Target, a DUF1904 domain-containing protein from Aeromonas: MPHLRCRAMSQPDVERLSLTLIGELAALLGSDPAHFTLERLESTFVADGWPVHGSPMIEVHWFARSQEQQDAAARLITARVREIVGEGNKIAVLFFALERHAYYSDGAHF

Starting antibody Fv: VH: QVQLVQSGAEVKKPGASVKVSCKAFGYTSDFLANHWVRQAPGQGLEWVGWINLYFGLTNYAQKFQGRVTMTRDTSISTAYMELSRLRSDDTAVYYCARLLFGGPGSYIWGQGTMVTVSS VL: DIQMTQSPSSVSASVGDRVTIACRASESVSRYLNWYQQRPGKAPQLLIYAASNLASGVPSRFSGSGSGTDFTLTINSLQPEDFATYYCQQSFSLPFTFGGGTKLEIK

Modelled complex:
């Protein structure tokens, strides 16, 4: 069940991202769009003892797919975030594979 | 710039199969998925299913599960829909529509293929 | 499956009128609701995506609103070329489903 977390992106930018990314990821992965979730996380980045501006970082929590599917998903996510945030920042996409029995919904695991 | 061209009209008998093609001219690397939608004469639109063009992964509406097969050949920018065990209520115009990579609301549609099933 | 109900099934209006078409989903589709225009003998064309966003090249007299289960398409200052059938479609959950259509006839 893919769950995406966005860091260092504004609320309006994540709202704009949601209009296209979820449907396109579902199509790319052959999955039902209704199974995807997108969350914005408020975060503060720090360097050398001071707050700094973070670059967009998107985490994908999912049940593992092939490396080819992961690569394609990373390219798609990067492209859609780039269209919104523009040039000048690196965009990071991270994948976290969940074990099915470690994911509980209403008290029952997969 | 991008155009989808579908194969020509087909007349089939009940129990036969039909295979409709949908070829893209222009940009082909910009497509994520190919949808198939049908419209019976005088009726509304009905989603049949989709195929992911990169990996060939498919999802079919339950109504067509077991009778429809969607495939693609990326070397010629063509998607296919095959519907088997045809019956008279499969008579419809069958449309392909492709979702463009790089933009929401950027669907392009083929011209449609009339499939007539009659004895 | 998510059922999409359109109303009215047909409407007659004059050039210059404002027309509103309704679409209701049997369960929430969030904002994943598209509107299509289909002229006689032609393929459907996308008008509105994600409930309220105009597709490229669509005149500003078209607008969409709503979220969840209740959606509307509004045509301001109806033009002769707007004579067509309009469909809503949810893209939230498989299978994607369409409304029954609203035929717009110009008096």
């Amino acid at each position: 069940m893919p769950h995406l977390r966005c860091r260092a992106m504004s609320q309006p930018d994540v709202e704009r991202l949601s209009l296209t990314l979820i449907g396109e990821l579902a199509a790319l992965l052959g999955s039902d769009p209704a199974h995807f979730t997108l969350e914005r996380l408020e975060s503060t980045f720090v360097a050398d003892g001071w707050p700094v501006h973070g670059s967009p970082m998107i985490e994908v929590h999912w049940f593992a797919r092939s490396q080819e599917q992961q690569d394609a998903a990373a390219r798609l996510i990067t492209a859609r975030v780039r269209e919104i945030v523009g040039e000048g920042n690196k965009i990071a996409v991270l994948f976290f594979a969940l074990e099915r029995h470690a994911y509980y919904s209403d008290g029952a695991h997969f | 710039q991008v155009q989808l061209v579908q194969s020509g009209a087909e007349v089939k008998k009940p129990g036969a199969s039909v295979k409709v093609s949908c070829k893209a001219f222009g940009y082909t690397s910009d497509f994520l998925a190919n949808h198939w939608v049908r419209q019976a004469p005088g009726q509304g639109l009905e989603w049949v299913g989709w195929i992911n063009l990169y990996f060939g992964l498919t999802n079919y509406a339950q109504k067509f599960q077991g009778r429809v097969t969607m495939t693609r050949d990326t070397s010629i920018s063509t998607a296919y829909m095959e519907l088997s065990r045809l019956r008279s209520d499969d008579t419809a115009v069958y449309y392909c529509a492709r979702l463009l990579f790089g933009g929401p609301g950027s669907y392009i549609w083929g011209q449609g293929t009339m499939v007539t099933v009659s004895s | 499956d998510i059922q999409m109900t359109q109303s009215p099934s047909s409407v007659s209006a004059s050039v210059g009128d404002r027309v509103t078409i309704a679409c209701r989903a049997s369960e929430s589709v969030s904002r994943y609701l598209n509107w299509y225009q289909q002229r006689p003998g032609k393929a459907p064309q996308l008008l509105i995506y994600a409930a309220s966003n105009l597709a490229s090249g669509v005149p500003s007299r078209f607008s969409g609103s709503g979220s969840g289960t209740d959606f509307t398409l509004t045509i301001n200052s109806l033009q002769p070329e707007d004579f067509a059938t309009y469909y809503c479609q949810q893209s939230f959950s498989l299978p994607f489903t369409f409304g029954g259509g609203t035929k717009l006839e110009i008096k």

The site centred on a target helix running from Leu19 to Leu29, the stretch from Gly30 to Ala34 after it, and a second helix bearing Glu68, Gln69, Ala72 and Leu76. Heavy CDR-H2 lay around Leu28, while light CDR-L3 met Asp32, Pro33 and Ala34. Binder residues are marked heavy or light, all others are the target's, and numbering is sequential along each chain. All structures and outcomes here were predicted by computation, and none was verified by measurement.

The first variant, heavy F55S with light F96T, underperformed the start in silico by a wide margin. Heavy Phe55 had rested against Leu28, Glu68, Gln69 and Ala72, and light Phe96 against Pro33. The variant could not be placed reliably on the target. Trading two aromatic rings for small polar groups probably removed too much packing, though their shares could not be separated.

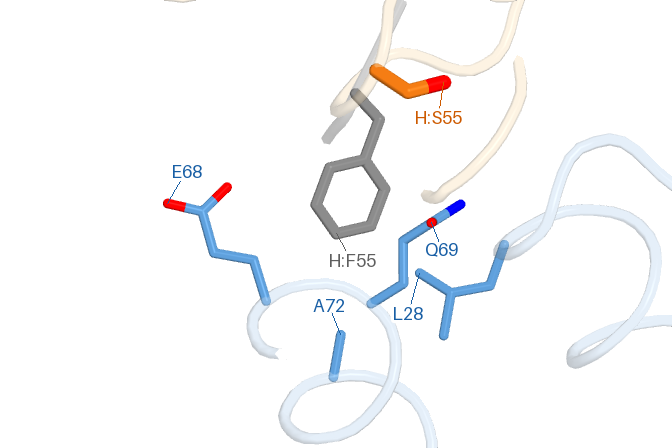
Heavy F55S laid onto the starting pose near Leu28, Glu68, Gln69 and Ala72, with the old side chain gray, the new one orange and target residues blue. These views use one predicted model apiece and draw its polar contacts as dashes; the description keeps to bonds found in a majority of the models.

Heavy Y54Q with heavy L99Q outperformed the start in silico and became the current lead. Heavy Tyr54 had packed against Leu28, whereas glutamine only grazed Leu28, Ala72 and Arg75. Heavy Gln99 brushed Gly23, Glu24 and Ala27, where leucine had brushed Glu24 alone. An amide may suit that acidic neighbour better, but such faint contacts did not explain the gain.

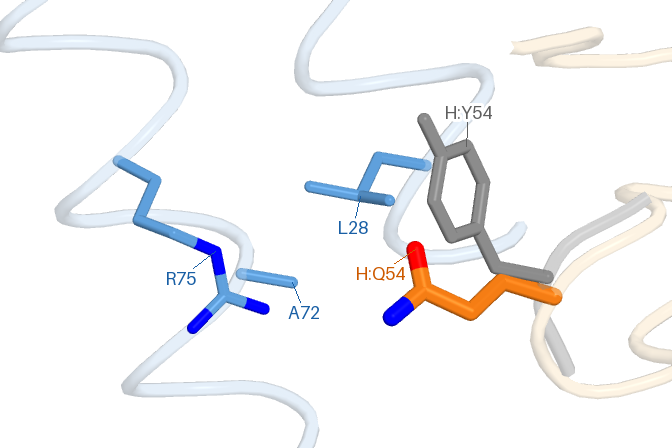
Heavy Y54Q beside target Leu28, Ala72 and Arg75.

The reversion heavy Q54Y, paired with light Y32R, was expected to help, and both were carried forward. Heavy Tyr54 covered Leu28 and Ala72 and hydrogen-bonded to Arg75. Light Arg32 bonded to the backbone of Pro33, where tyrosine had reached that of Ser18, and light Ala50 left Leu19. Either mutation could have supplied the benefit.

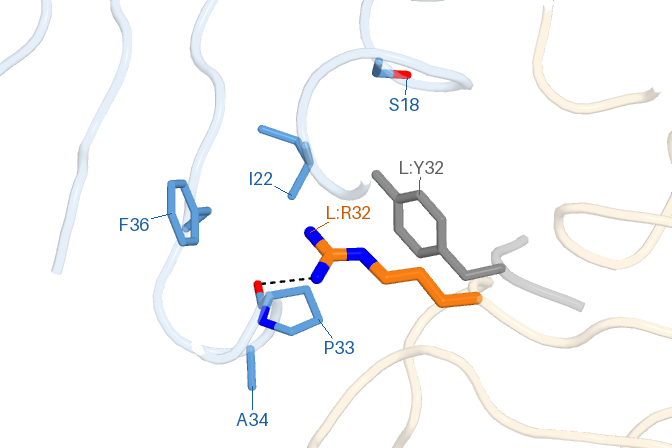
Light Y32R among target Ser18, Ile22, Pro33, Ala34 and Phe36.

Heavy N59T with heavy G103I came out level with the current lead and was set aside. Heavy Thr59 lost asparagine's hydrogen bond to the Gly30 backbone, and heavy Ile103 skimmed Thr20 as glycine had. A new bond from the backbone of heavy Gly102 to Glu24 may have offset the loss.

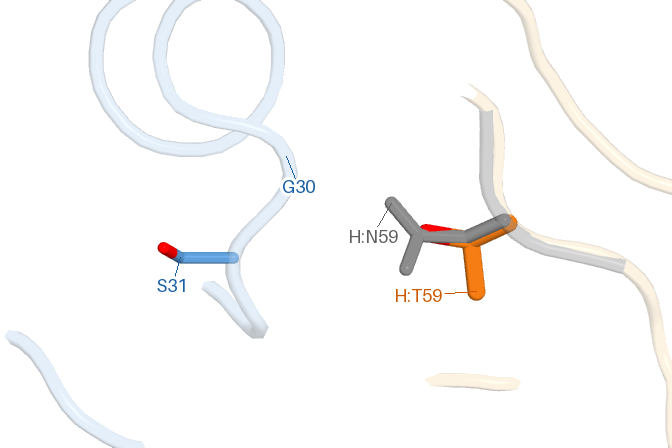
Heavy N59T next to target Gly30 and Ser31.

Combining heavy G103D with light Y49Q made no appreciable difference in silico, so the lead stood. Heavy Asp103 gave up a faint contact with Thr20, while light Gln49, in the framework, gained one with Leu19. Both positions appeared peripheral.

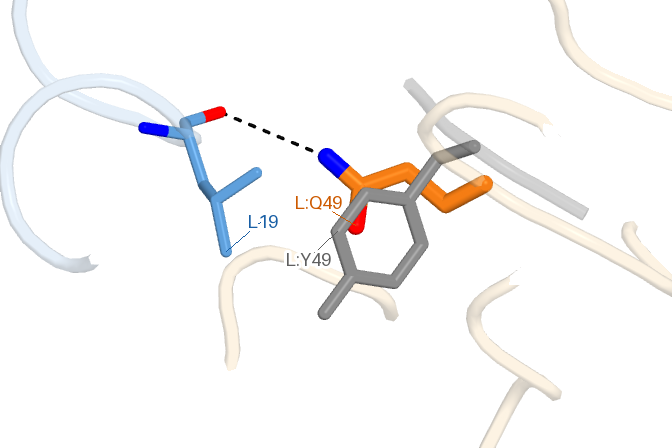
Light Y49Q with target Leu19.

Light R32Y with light F96S was expected to hurt severely. Both original side chains had engaged Pro33, arginine through a hydrogen bond and phenylalanine through packing, and no dependable complex emerged without them. Since light Tyr32 had been compatible with the starting pose, suspicion fell mainly on the loss of light Phe96. Aromatic faces generally pair well with proline rings.

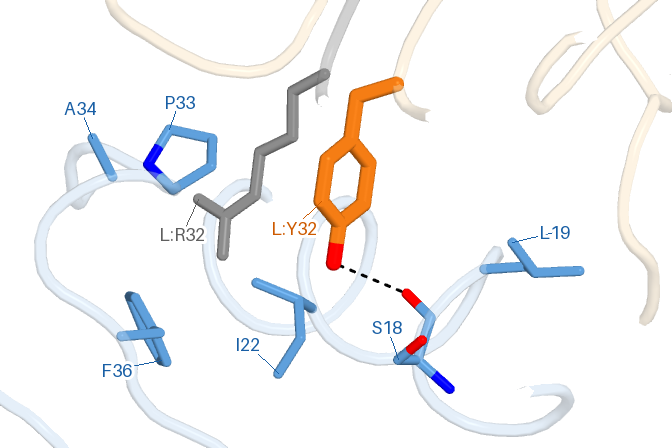
Light R32Y amid target Ser18, Leu19, Ile22, Pro33, Ala34 and Phe36.

The variant with light Y49N and light S93Q roughly matched the current lead and was not kept. Light position 49 made no lasting contact before or after. Light Gln93 exchanged serine's hydrogen bond to Asp32 for packing against Ala34, while light Arg32 gained Ile22 and light Leu94 lost Pro33. These shifts may have cancelled.

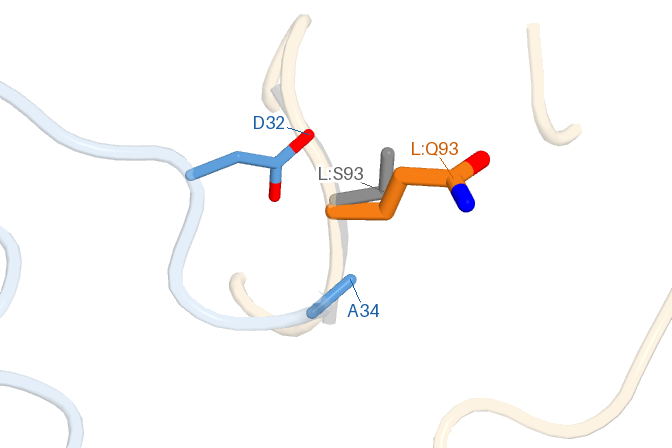
Light S93Q near target Asp32 and Ala34.

Light S91R with light L94F underperformed in silico. Light Phe94 preserved leucine's backbone hydrogen bond to Asp32 and its packing against Asp32 and Pro33, and added Ser31. Light Arg91, like serine, scarcely reached Pro33. The contacts offered no clear cause, although two bulkier residues might have crowded CDR-L3.

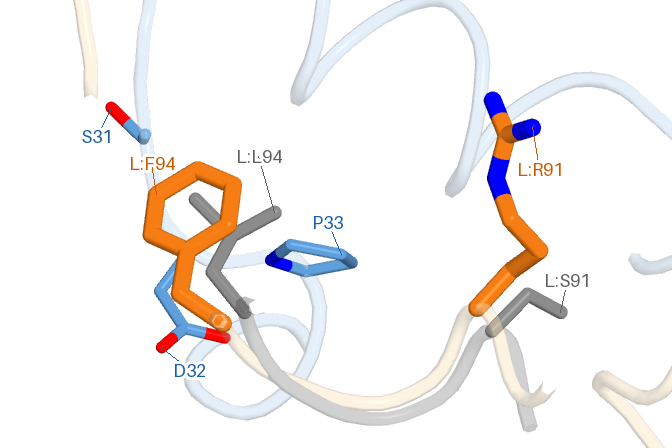
Light L94F and light S91R alongside target Ser31, Asp32 and Pro33.

Together, heavy G103E and light L94N were expected to hurt. Light Asn94 held on to Asp32 but lost Pro33, a natural partner for a nonpolar side chain. Heavy Glu103 grazed Glu24 instead of Thr20, bringing like charges close. Either effect might have outweighed the backbone hydrogen bond that heavy Gly102 gained to Glu24.

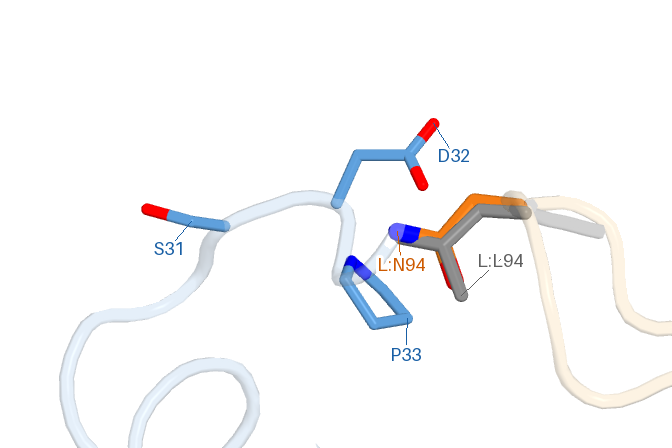
Light L94N by target Ser31, Asp32 and Pro33.

A variant carrying heavy F101Y and light S93Y underperformed the current lead in silico. Either ring at heavy position 101 lay against Arg80. Light Tyr93 dropped the bond to Asp32 in favor of contact with Ala34, and light Leu94 slipped off Pro33. Similar shifts had been tolerated with light Gln93, so they alone did not account for the decline.

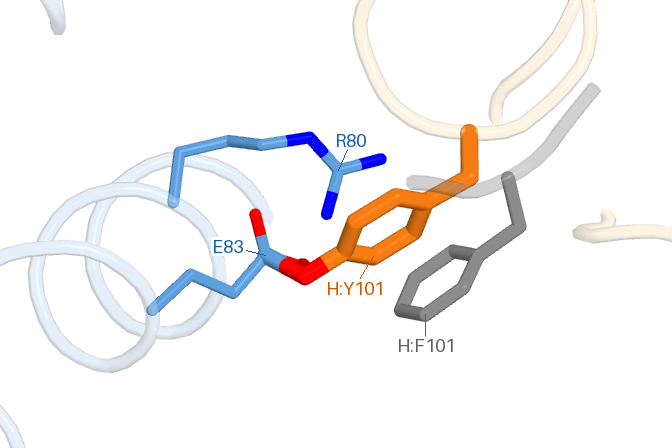
Heavy F101Y beside target Arg80 and Glu83.

Heavy Y54W with light Y49T was expected neither to help nor to hurt, leaving the lead unchanged. Tryptophan still covered Leu28 and Ala72 but lacked tyrosine's hydrogen bond to Arg75, suggesting that the bond was dispensable when a large ring remained. Light position 49 again had no stable partner.

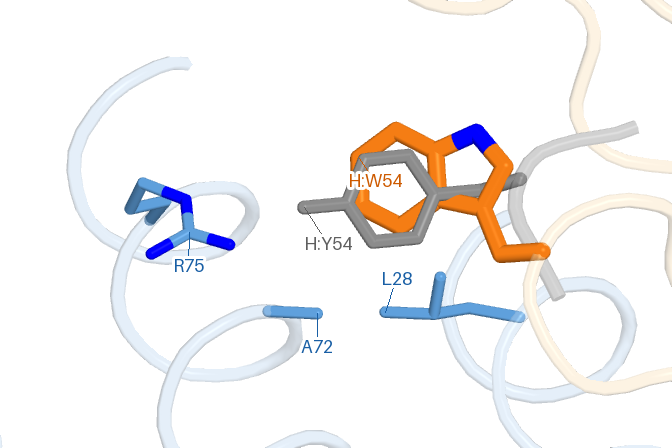
Heavy Y54W with target Leu28, Ala72 and Arg75.

With heavy N52D and light L94T, the design underperformed badly in silico. Heavy Asn52 had sat against Ala27 and Leu28, and light Leu94 against Asp32 and Pro33, but the variant's placement was too uncertain to assign contacts. A carboxylate could be costly near the end of that helix, where backbone carbonyls point outward, and the shorter threonine may have added to the damage.

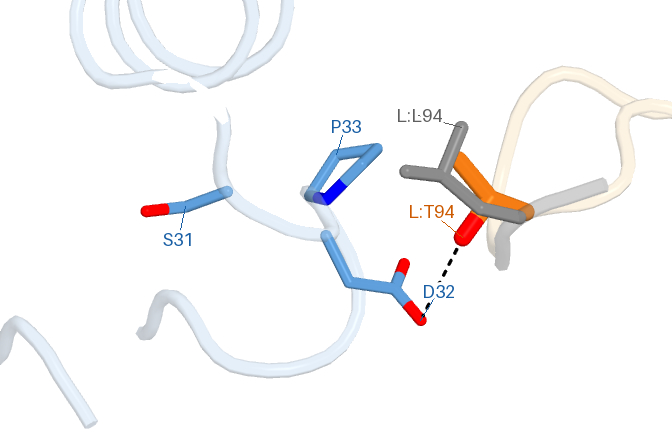
Light L94T near target Ser31, Asp32 and Pro33.

Introducing heavy Q99E and light S91D was expected to hurt. The two positions kept their marginal contacts, with Glu24 and Pro33 respectively, but light Arg32 lost its hydrogen bond to the Pro33 backbone. Plausibly, heavy Glu99 was repelled by Glu24, or light Asp91 drew the arginine away.

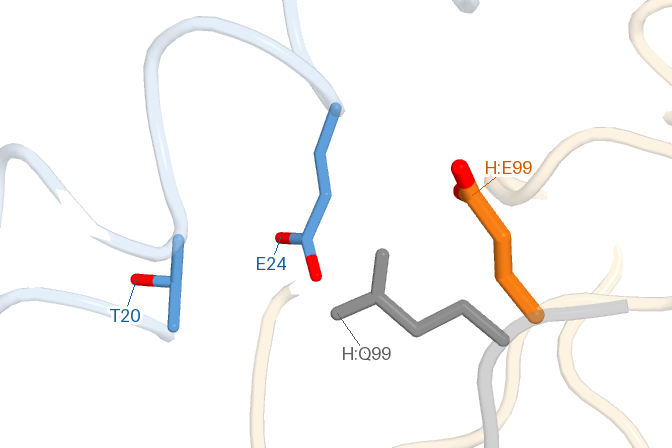
Heavy Q99E next to target Thr20 and Glu24.

Heavy N52G with light S30R outperformed the current lead in silico and replaced it. Heavy Gly52 retained only a glancing contact with Ala27, where asparagine had packed against Ala27 and Leu28, yet heavy Trp50 now reached Pro33. Light Arg30 brushed Phe36, whereas serine had had no regular partner. Removing a side chain may have let the tryptophan settle, but neither mutation was tested alone.

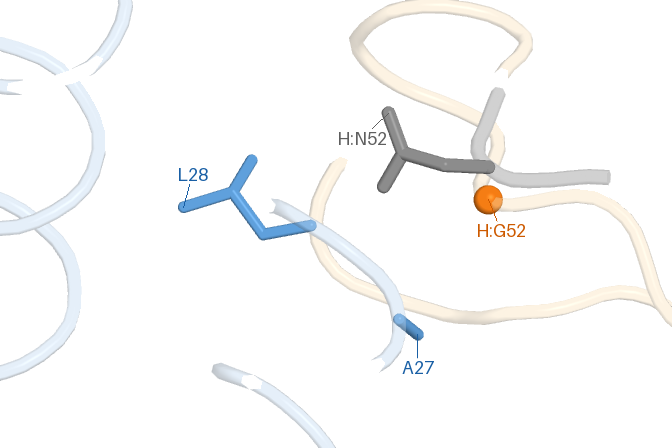
Heavy N52G beside target Ala27 and Leu28.

The pair heavy F55W and light S93K was expected to hurt greatly. Heavy Trp55 kept Leu28, Glu68 and Gln69 but lost Ala72, and light Lys93 traded the Asp32 bond for contact with Ala34. Heavy Phe31 also came away from Leu28, Arg75 and Leu76, while heavy Leu32 met Glu24 and heavy Phe101 met Leu76. The larger ring may have shifted how the heavy chain sat across the helices.

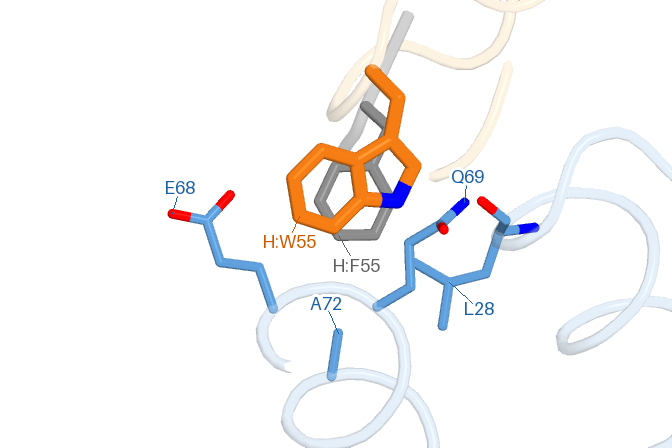
Heavy F55W among target Leu28, Glu68, Gln69 and Ala72.

Heavy L57Q with light L94Y underperformed in silico. Heavy Gln57 stayed on Gly30 but replaced packing against Leu29 with a hydrogen bond to its backbone. Light Tyr94 lay against Ser31 and Asp32 and bonded to the Ser31 backbone, losing Pro33 and the bond to Asp32. Heavy Phe31 again lost its contacts, as heavy Leu32 and heavy Gly103 engaged Glu24 and heavy Phe101 reached Leu76. The new hydrogen bonds apparently did not repay the lost nonpolar packing.

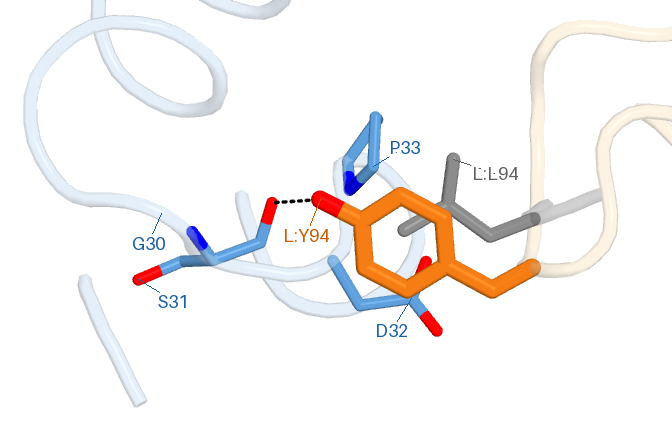
Light L94Y alongside target Gly30, Ser31, Asp32 and Pro33.

Heavy S29D combined with heavy A33W was expected to hurt. Heavy Asp29 turned a faint contact with Arg80 into a salt bridge, and heavy Trp33 pressed against Gly23, Glu24 and Ala27, where alanine had only grazed Ala27. These added contacts left the result unexplained, though crowding or the cost of stripping water from charged groups may have contributed.

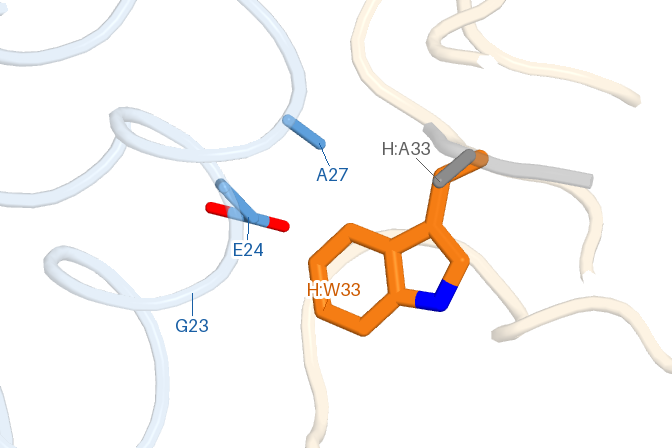
Heavy A33W near target Gly23, Glu24 and Ala27.

The best design overall carried heavy N52G, heavy L99Q, light S30R and light Y32R. It far outperformed the start in silico, and its interface was predicted with confidence.

Final sequence: VH: QVQLVQSGAEVKKPGASVKVSCKAFGYTSDFLANHWVRQAPGQGLEWVGWIGLYFGLTNYAQKFQGRVTMTRDTSISTAYMELSRLRSDDTAVYYCARQLFGGPGSYIWGQGTMVTVSS VL: DIQMTQSPSSVSASVGDRVTIACRASESVRRRLNWYQQRPGKAPQLLIYAASNLASGVPSRFSGSGSGTDFTLTINSLQPEDFATYYCQQSFSLPFTFGGGTKLEIK

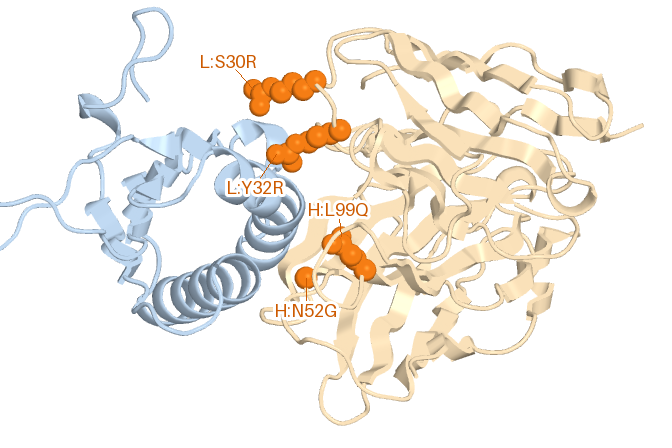
The whole final complex, with the target pale blue, the binder pale orange and side chains that differ from the start as orange spheres.

The predictions favored a binder that covered two patches with fitted, largely nonpolar side chains. Around Leu28 and the second helix, these were the aromatics heavy Phe31, heavy Tyr54 and heavy Phe55, with heavy Leu57 on Leu29 and Gly30. Tryptophan appeared acceptable at heavy position 54 but doubtful at heavy position 55. Around Pro33, the preferred set was aromatic light Phe96, aliphatic light Leu94, light Phe92 on Ala34, and small, polar light Ser93 bonded to Asp32. Heavy Trp50 bridged Ala26, Ala27 and Pro33, heavy Pro104 covered Leu19 and Thr20, and light Arg32 lay against Ile22.

The favored combinations also included glycine at heavy position 52, neutral glutamine at heavy position 99 and arginine at light position 30, although paired mutations left individual credit uncertain. The predictions argued against small polar replacements for heavy Phe55 or light Phe96, acids at heavy positions 52 and 99, charge at light position 91, and replacing light Leu94. Extra bulk or new polar bonds were no dependable substitute for preserving the fit around Leu28 and Pro33.